The target is 4a-hydroxytetrahydrobiopterin dehydratase.

Target sequence: MYVALIAQWQRRILVDTALRRMSSCTLGTPRRDVSREARCVPCEGIGSALSAEQVAELVATKTPQWTTTPDTKRLHRTWVRPNFKDAMEFLNRIADVAEKEGHHPDLHLTNWNRVRVELWTHALGGLTENDFILAMKVDEIAEQGQK

Starting nanobody (VHH), numbered sequentially rather than by an antibody scheme: QVQLVESGGGLVQAGDSLRLSCAASGRTSYPAYMGWFRQALGKEREFVAVITWLLGRTYYTDSVKGRFTISRDNAKNTVYLQMNSLKPEDTAVYYCARKEYARMDSFESASGYDYWGQGTQVTVSS

The two are predicted to dock like this:
């Protein structure tokens, strides 16, 4: 996936959201209304990027099989699946969860059965609690498929 | 197929405290958020408080800041709302709500929550 295409797509979404009057946190109503802090500002408070210390704690306690990048802004894990069909099924189950979460990982299938999943929150340039929630759900999917 | 059951409501006097509980049962994805809403007679349901599952980050509507505290017990799958310094304006049916997915929708909108409890009445008399 091209980083430039993702960034441009996200920018277009933010602009379109600003033009639509919705309960979206980002730009549905420009910060003109005091009551809007109760609607949009919550994304800033709750969805803000995690500190390196918080990331390390969550990795250690919730996703110990996942690796962070040195800057602690991305989280990834790799599996070697039994065969190509199983790897594709695994990816499709991840896609189903990602669509429900509204949060989409970078997915890589290489060498016919090697699956790498990378998570980060593009809008914030780092990791959020949502990245870890999705990582934990991916772990559950991986374990269910082995039984 | 999560079920939410609120408890702890009742009739109290202004200045009193109450603690609401919301027990979750059933399976089992991690929720993104758990929250409390309230609906006074003749009014629309309004947001009160929210807590994130992983780190316990909280946010409150302005009228309850400093008086109400949301918390959770992960082992019991239970969310609490400690309500101190109650006022007659706090009289409402209080609803527990659960948002399964961390979509970019505002957590203050009731329409973004997937599961709701039946509600528990809180009445604060003069």

All structures and outcomes here are computed predictions, not measurements.

## Trial 1: Y59L and M104E

Binder Y59, in CDR2, rests against target A38, while M104, in CDR3, only grazes target C43. With leucine and glutamate in their places, the design ranks better and becomes the working design.

The pose shifts, and L59 packs against target I46. Binder R57 joins it there and gains a hydrogen bond to the backbone of target G45, while E104 finds no lasting partner. Closer hydrophobic packing around I46 is a plausible cause, though neither change is tested alone.

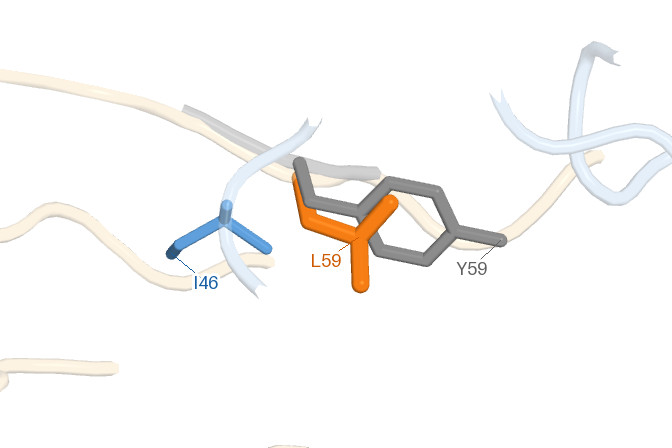
Y59L beside target I46, with the old binder laid onto the new pose, the old side chain in gray, the new in orange and the target in blue. Here and below, any dashes link polar atoms that lie close in one sampled model; the text counts only contacts that most of the models share.

## Trial 2: F107Y

This change adds a hydroxyl to a CDR3 ring that lies against target I46 and G47. Predicted binding is essentially unchanged, and F107 stays.

In a shifted pose, tyrosine keeps the I46 contact but leaves G47. The ring seems to do the work, with the hydroxyl adding nothing evident.

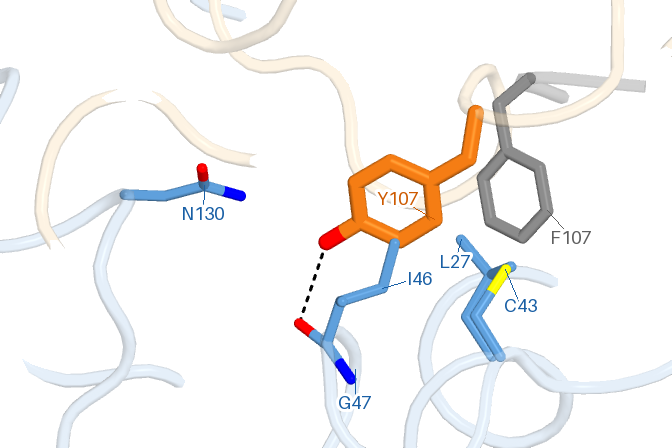
F107Y with target C43, I46, G47 and N130.

## Trial 3: A102I and R103Y

In CDR3, the backbone of A102 hydrogen-bonds to target N130, and R103 brushes target G102 and N130. Isoleucine and tyrosine together rank about the same as the working design, so neither is kept.

I102 packs against target E101, H103, N130 and I133, and its backbone bonds to E101 instead. Y103 rests on target G102 and bonds backbone to backbone with E101. The contacts do not explain why this broader coverage brings no gain.

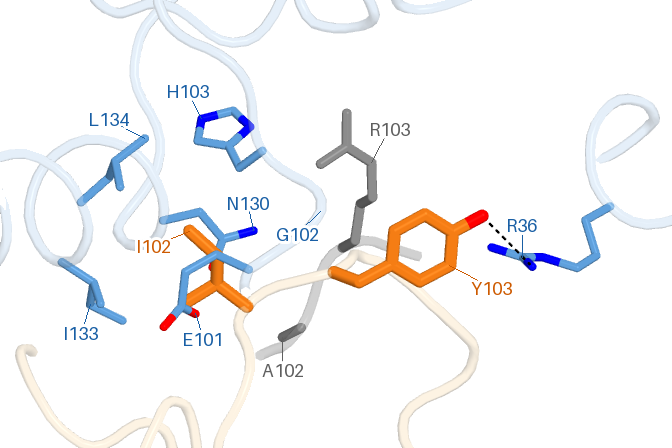
A102I and R103Y near target E101, G102, H103, N130 and I133, with the old binder laid onto the new pose.

## Trial 4: T52W and A102H

Binder T52, in CDR2, packs against target I46 and E129 and hydrogen-bonds to E129, while the A102 backbone bonds to target N130. When both take aromatic side chains, computed binding goes down, and the pair is dropped.

The pose moves, leaving W52 skimming target G45 and H102 against target W9, I46 and N130. Binder L55 loses its backbone bond to E129, and R57 its G45 bond and I46 packing. The added bulk may unseat CDR2.

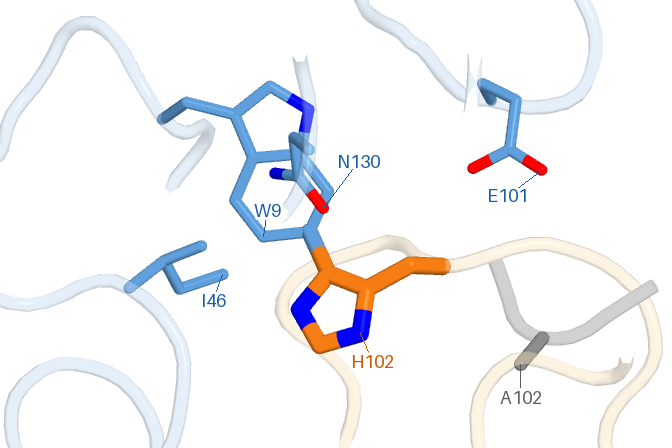
A102H with target W9, I46, E101 and N130.

## Trial 5: R57N and Y101A

Binder R57 bonds to the backbone of target G45 and I46, packs on I46 and forms a salt bridge with target E129. Binder Y101 leans on target E101. Shortening both leaves predicted binding about level, and the working design stands.

After a shift in pose, N57 still packs on I46 and bonds to the backbone of target E44. A101 makes only glancing contact, and binder E104 reaches target T121. The salt bridge appears dispensable here, perhaps because asparagine still holds the same target loop.

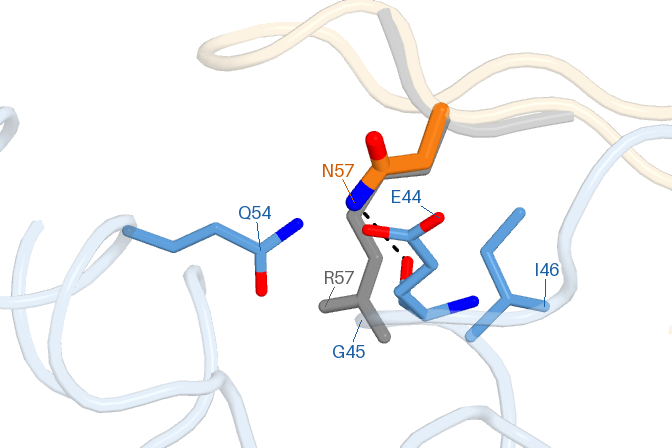
R57N with target E44, G45, I46 and Q54, the old binder laid onto the new pose.

## Trial 6: R57F and D105S

Phenylalanine replaces the arginine linking the target's G45–I46 loop to E129, and serine replaces CDR3's D105, which has no consistent contact. The design ranks far worse and is discarded.

No reliable pose emerges, so contacts cannot explain the result. Unlike arginine or asparagine, phenylalanine has no side-chain donor for the loop's backbone, which may matter, but D105S could also contribute.

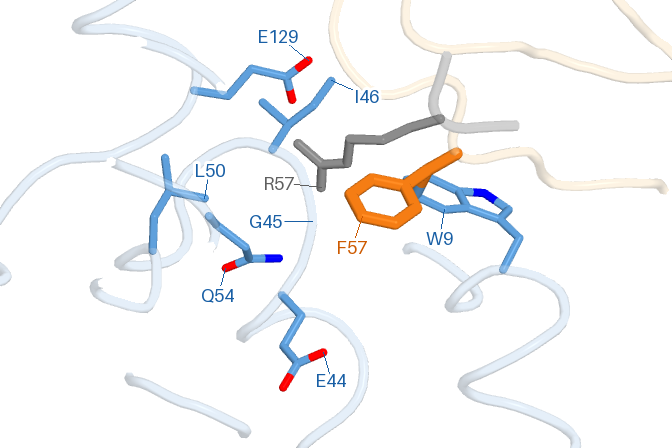
R57F with target E44, G45, I46 and E129.

## Trial 7: S106M

Methionine replaces a CDR3 serine that makes no regular contact with the target. Predicted binding is greatly improved, and this becomes the working design.

M106 makes no regular contact either. Elsewhere, binder L55 gains packing on target L50, and binder R103 settles against target G102 and bonds through its backbone to target N130. The change is isolated, so the credit is its own, but the mechanism is uncertain. Methionine may support a CDR3 shape that fits the target more closely.

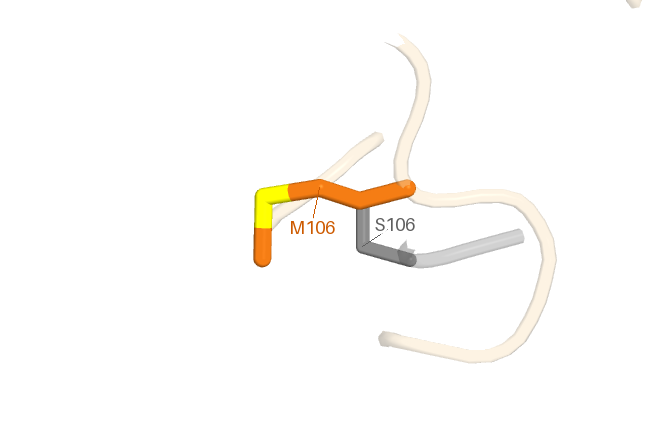
S106M, with no target residue close enough to be drawn.

## Trial 8: L59F and F107Y

Binder L59 and F107 both pack against target I46. With phenylalanine at 59 and tyrosine at 107, computed binding falls sharply, and neither change is kept.

Y107 stays on I46, but F59 loses touch as the pose shifts. Binder L55 leaves target L50 and Q54, and R103 loses its bond to target N130. F107Y was neutral on an earlier design, so suspicion falls on L59F. Like the original tyrosine, this ring may fit I46 less well than leucine.

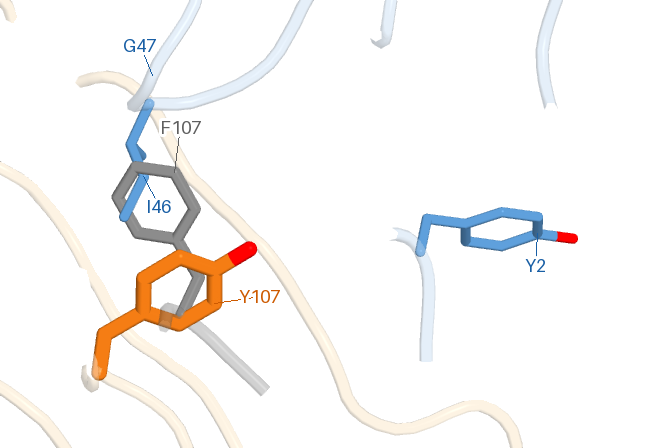
F107Y with target Y2, I46 and G47.

## Trial 9: A102S and E104L

Binder A102 now bonds through its backbone to target E101 and packs on target H103 and N130. E104 has no fixed partner. Serine and leucine in these places rank far worse, leaving the working design as it is.

In the altered pose, S102 has just a backbone bond to N130, and L104 stays off the target. Binder R103 trades its bonds to E101 and N130 for one to the backbone of target G102. The loss probably reflects this disturbed backbone pairing.

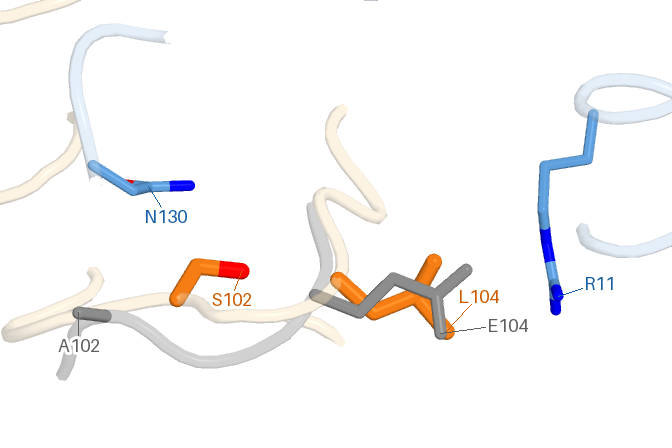
A102S and E104L with target R11 and N130, the old binder laid onto the new pose.

## Trial 10: P31D and A102L

Aspartate replaces CDR1's P31, which grazes target I133, and leucine replaces A102, beside target E101, H103 and N130. Predicted binding is reduced, and both are set aside.

D31 has no stable contact. L102 keeps the backbone bonds to E101 and extends to I133, but the pose shifts, costing binder R57 its bond to target I46 and R103 its contacts with target G102 and N130. Local gains seem outweighed by losses elsewhere, though either change could be responsible.

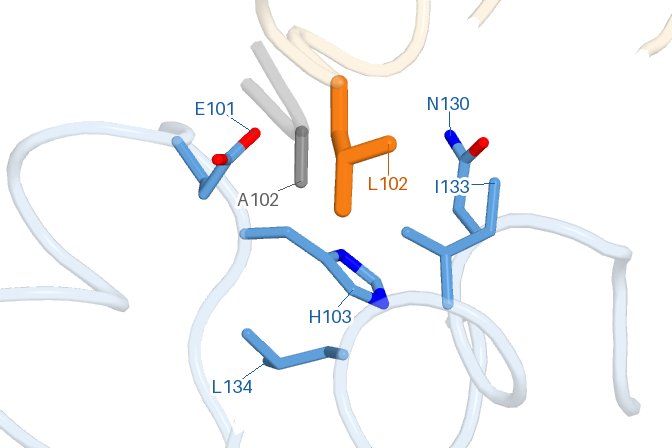
A102L with target E101, H103, N130 and I133, the old binder laid onto the new pose.

## Trial 11: L55Y

In CDR2, L55 nestles among target L50, Q54, E57, L58 and E129, with its backbone bonded to E129. Tyrosine here sends computed binding steeply down, so leucine stays.

Y55 gains a hydrogen bond to E57 but loses the L50 packing and the E129 bond. Binder R57 and R103 also lose their bonds to target I46 and N130. This partly hydrophobic site probably suits a compact, branched side chain better than a long, polar-tipped ring.

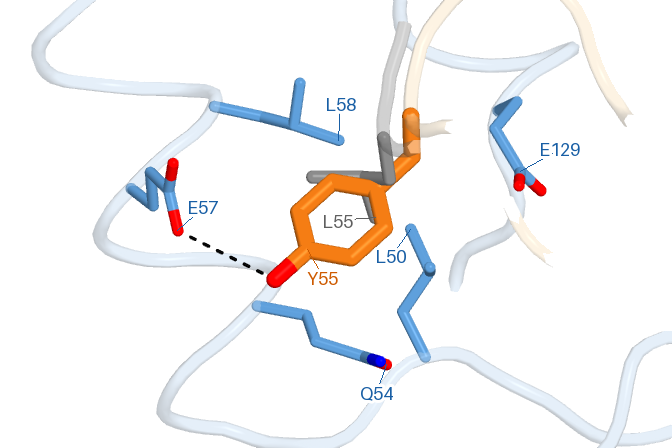
L55Y among target L50, Q54, E57, L58 and E129.

## Trial 12: K99L and A102N

Binder K99, in CDR3, brushes target N130, while A102 pairs with target E101 and packs on H103 and N130. The leucine and asparagine version ranks far worse and is not carried forward.

The binder shifts, L99 loses contact, and N102 merely skims N130. Both N102 and R103 lack the backbone bonds to E101. As in trial 9, disrupted CDR3 pairing is a likely cause.

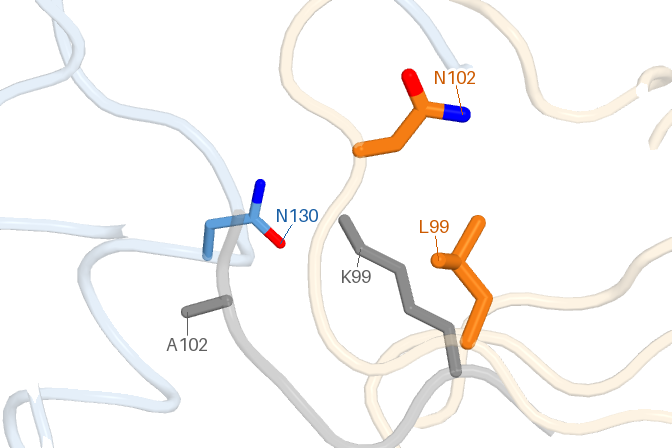
A102N and K99L with target N130, the old binder laid onto the new pose.

## Trial 13: T52N and F107R

Binder T52 and F107 both touch target I46, and T52 also bonds to target E129. Asparagine and arginine in their places greatly reduce predicted binding, and the pair is rejected.

Neither new residue holds a contact. The shifted binder picks up target K137, but binder L54 leaves target M136, and L55 leaves target L50 and Q54. More polar side chains probably make poor partners for hydrophobic I46.

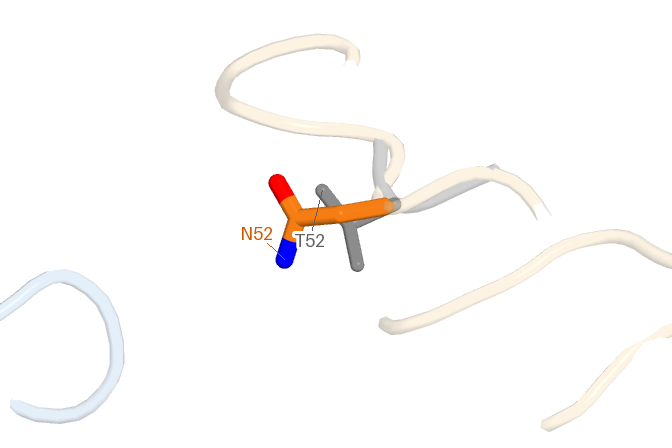
T52N, with the old binder laid onto the new pose and no target residue close enough to be drawn.

## Trial 14: T52S and A102S

Serine replaces both T52, against target I46 and E129, and A102, against target H103 and N130. The result ranks worse, and the working design is retained.

S52 keeps the I46 contact and the E129 bond but no longer packs on E129. S102 hydrogen-bonds to target E101 but leaves H103. Binder L55 also loses target L50. Hydrogen bonding apparently does not make up for the lost nonpolar packing.

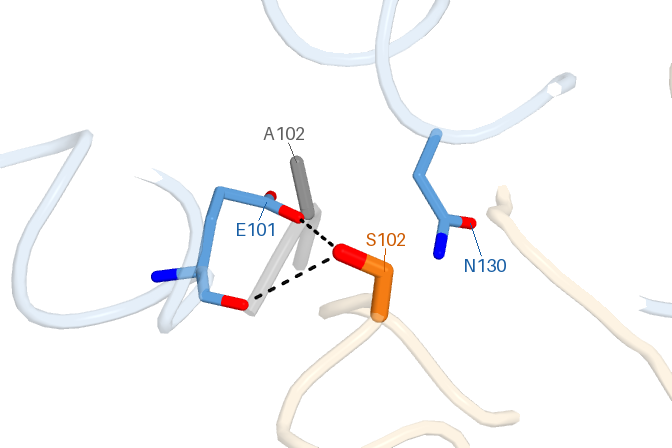
A102S with target E101 and N130, the old binder laid onto the new pose.

## Trial 15: P31I and T52E

Isoleucine replaces P31, at the edge of target I133, and glutamate replaces T52, a hydrogen-bond partner of target E129. Computed binding drops a long way, so neither is adopted.

I31 makes no lasting contact. E52 still packs on target I46 and E129, but puts a negative charge next to E129's own. Repulsion plausibly drives the shift in pose, in which binder L54 leaves target K62 and L55 leaves target L50.

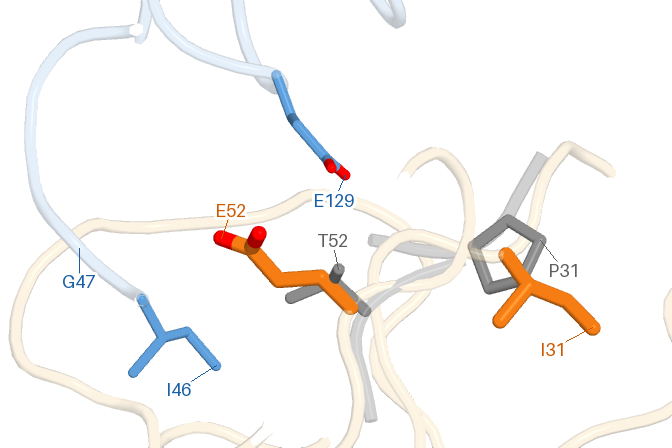
T52E and P31I with target I46, G47 and E129.

## Trial 16: A32P and R57K

CDR1's A32 lightly touches target N130 and I133, while R57 bonds to the backbone of target I46 and pairs with target E129. With proline and lysine, the design ranks far worse and is dropped.

P32 touches the same residues. K57 packs on I46 but bonds to target G45 and makes no salt bridge. Since trial 5 tolerated losing that bridge, other losses may matter more: binder L55 leaves target L50, and R103 loses its N130 bond. Proline's backbone constraint could also contribute.

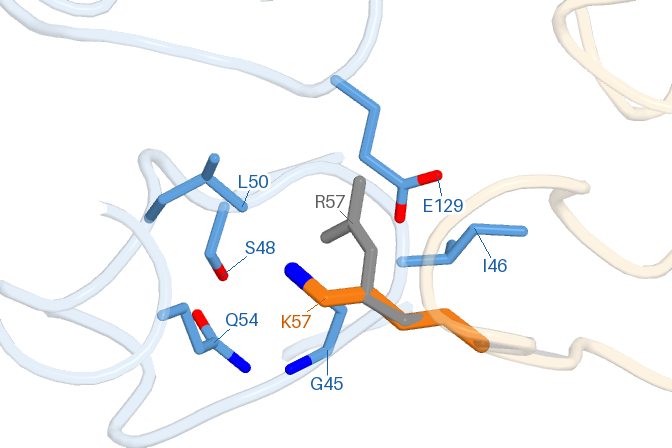
R57K with target G45, I46, S48 and E129.

## What this target wants

The best design carries Y59L, M104E and S106M. It ranks far better than the start, with a confidently predicted interface.

Final sequence: QVQLVESGGGLVQAGDSLRLSCAASGRTSYPAYMGWFRQALGKEREFVAVITWLLGRTLYTDSVKGRFTISRDNAKNTVYLQMNSLKPEDTAVYYCARKEYAREDMFESASGYDYWGQGTQVTVSS

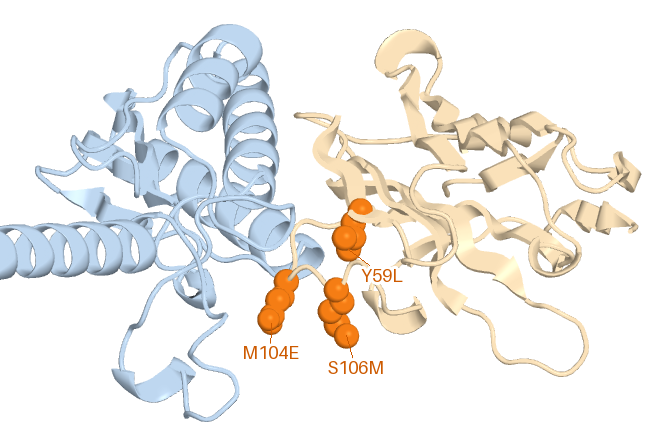
The whole final complex, with the target in pale blue, the binder in pale orange and the side chains that differ from the start as orange spheres.

The predictions favor nonpolar packing around target I46, from leucine at binder position 59, an aromatic ring at 107 and threonine at 52, whose hydroxyl also serves target E129. Arginine at 57 links I46 and E129, although asparagine was tolerated alongside Y101A. Binder L54 and L55 cover the helical surface around target L58 and bond through their backbones to E129. At the rim, binder S29 and Y30 meet target K137 and M136.

In CDR3, the favored arrangement has the backbone of A102 and R103 bonded to target E101, with R103 and D105 bonded to target N130. No design replacing alanine at 102 ranked better, though each carried another change. Methionine at 106 gives the clearest predicted gain without steadily touching the target.

The models disfavor tyrosine at 55 and, on the less certain evidence of paired changes, rings at 52, 57 or 59, arginine at 107 and a negative charge beside target E129. A new contact is best judged by whether the rest of the interface survives it, especially binder L55 on target L50 and binder R103 on target N130.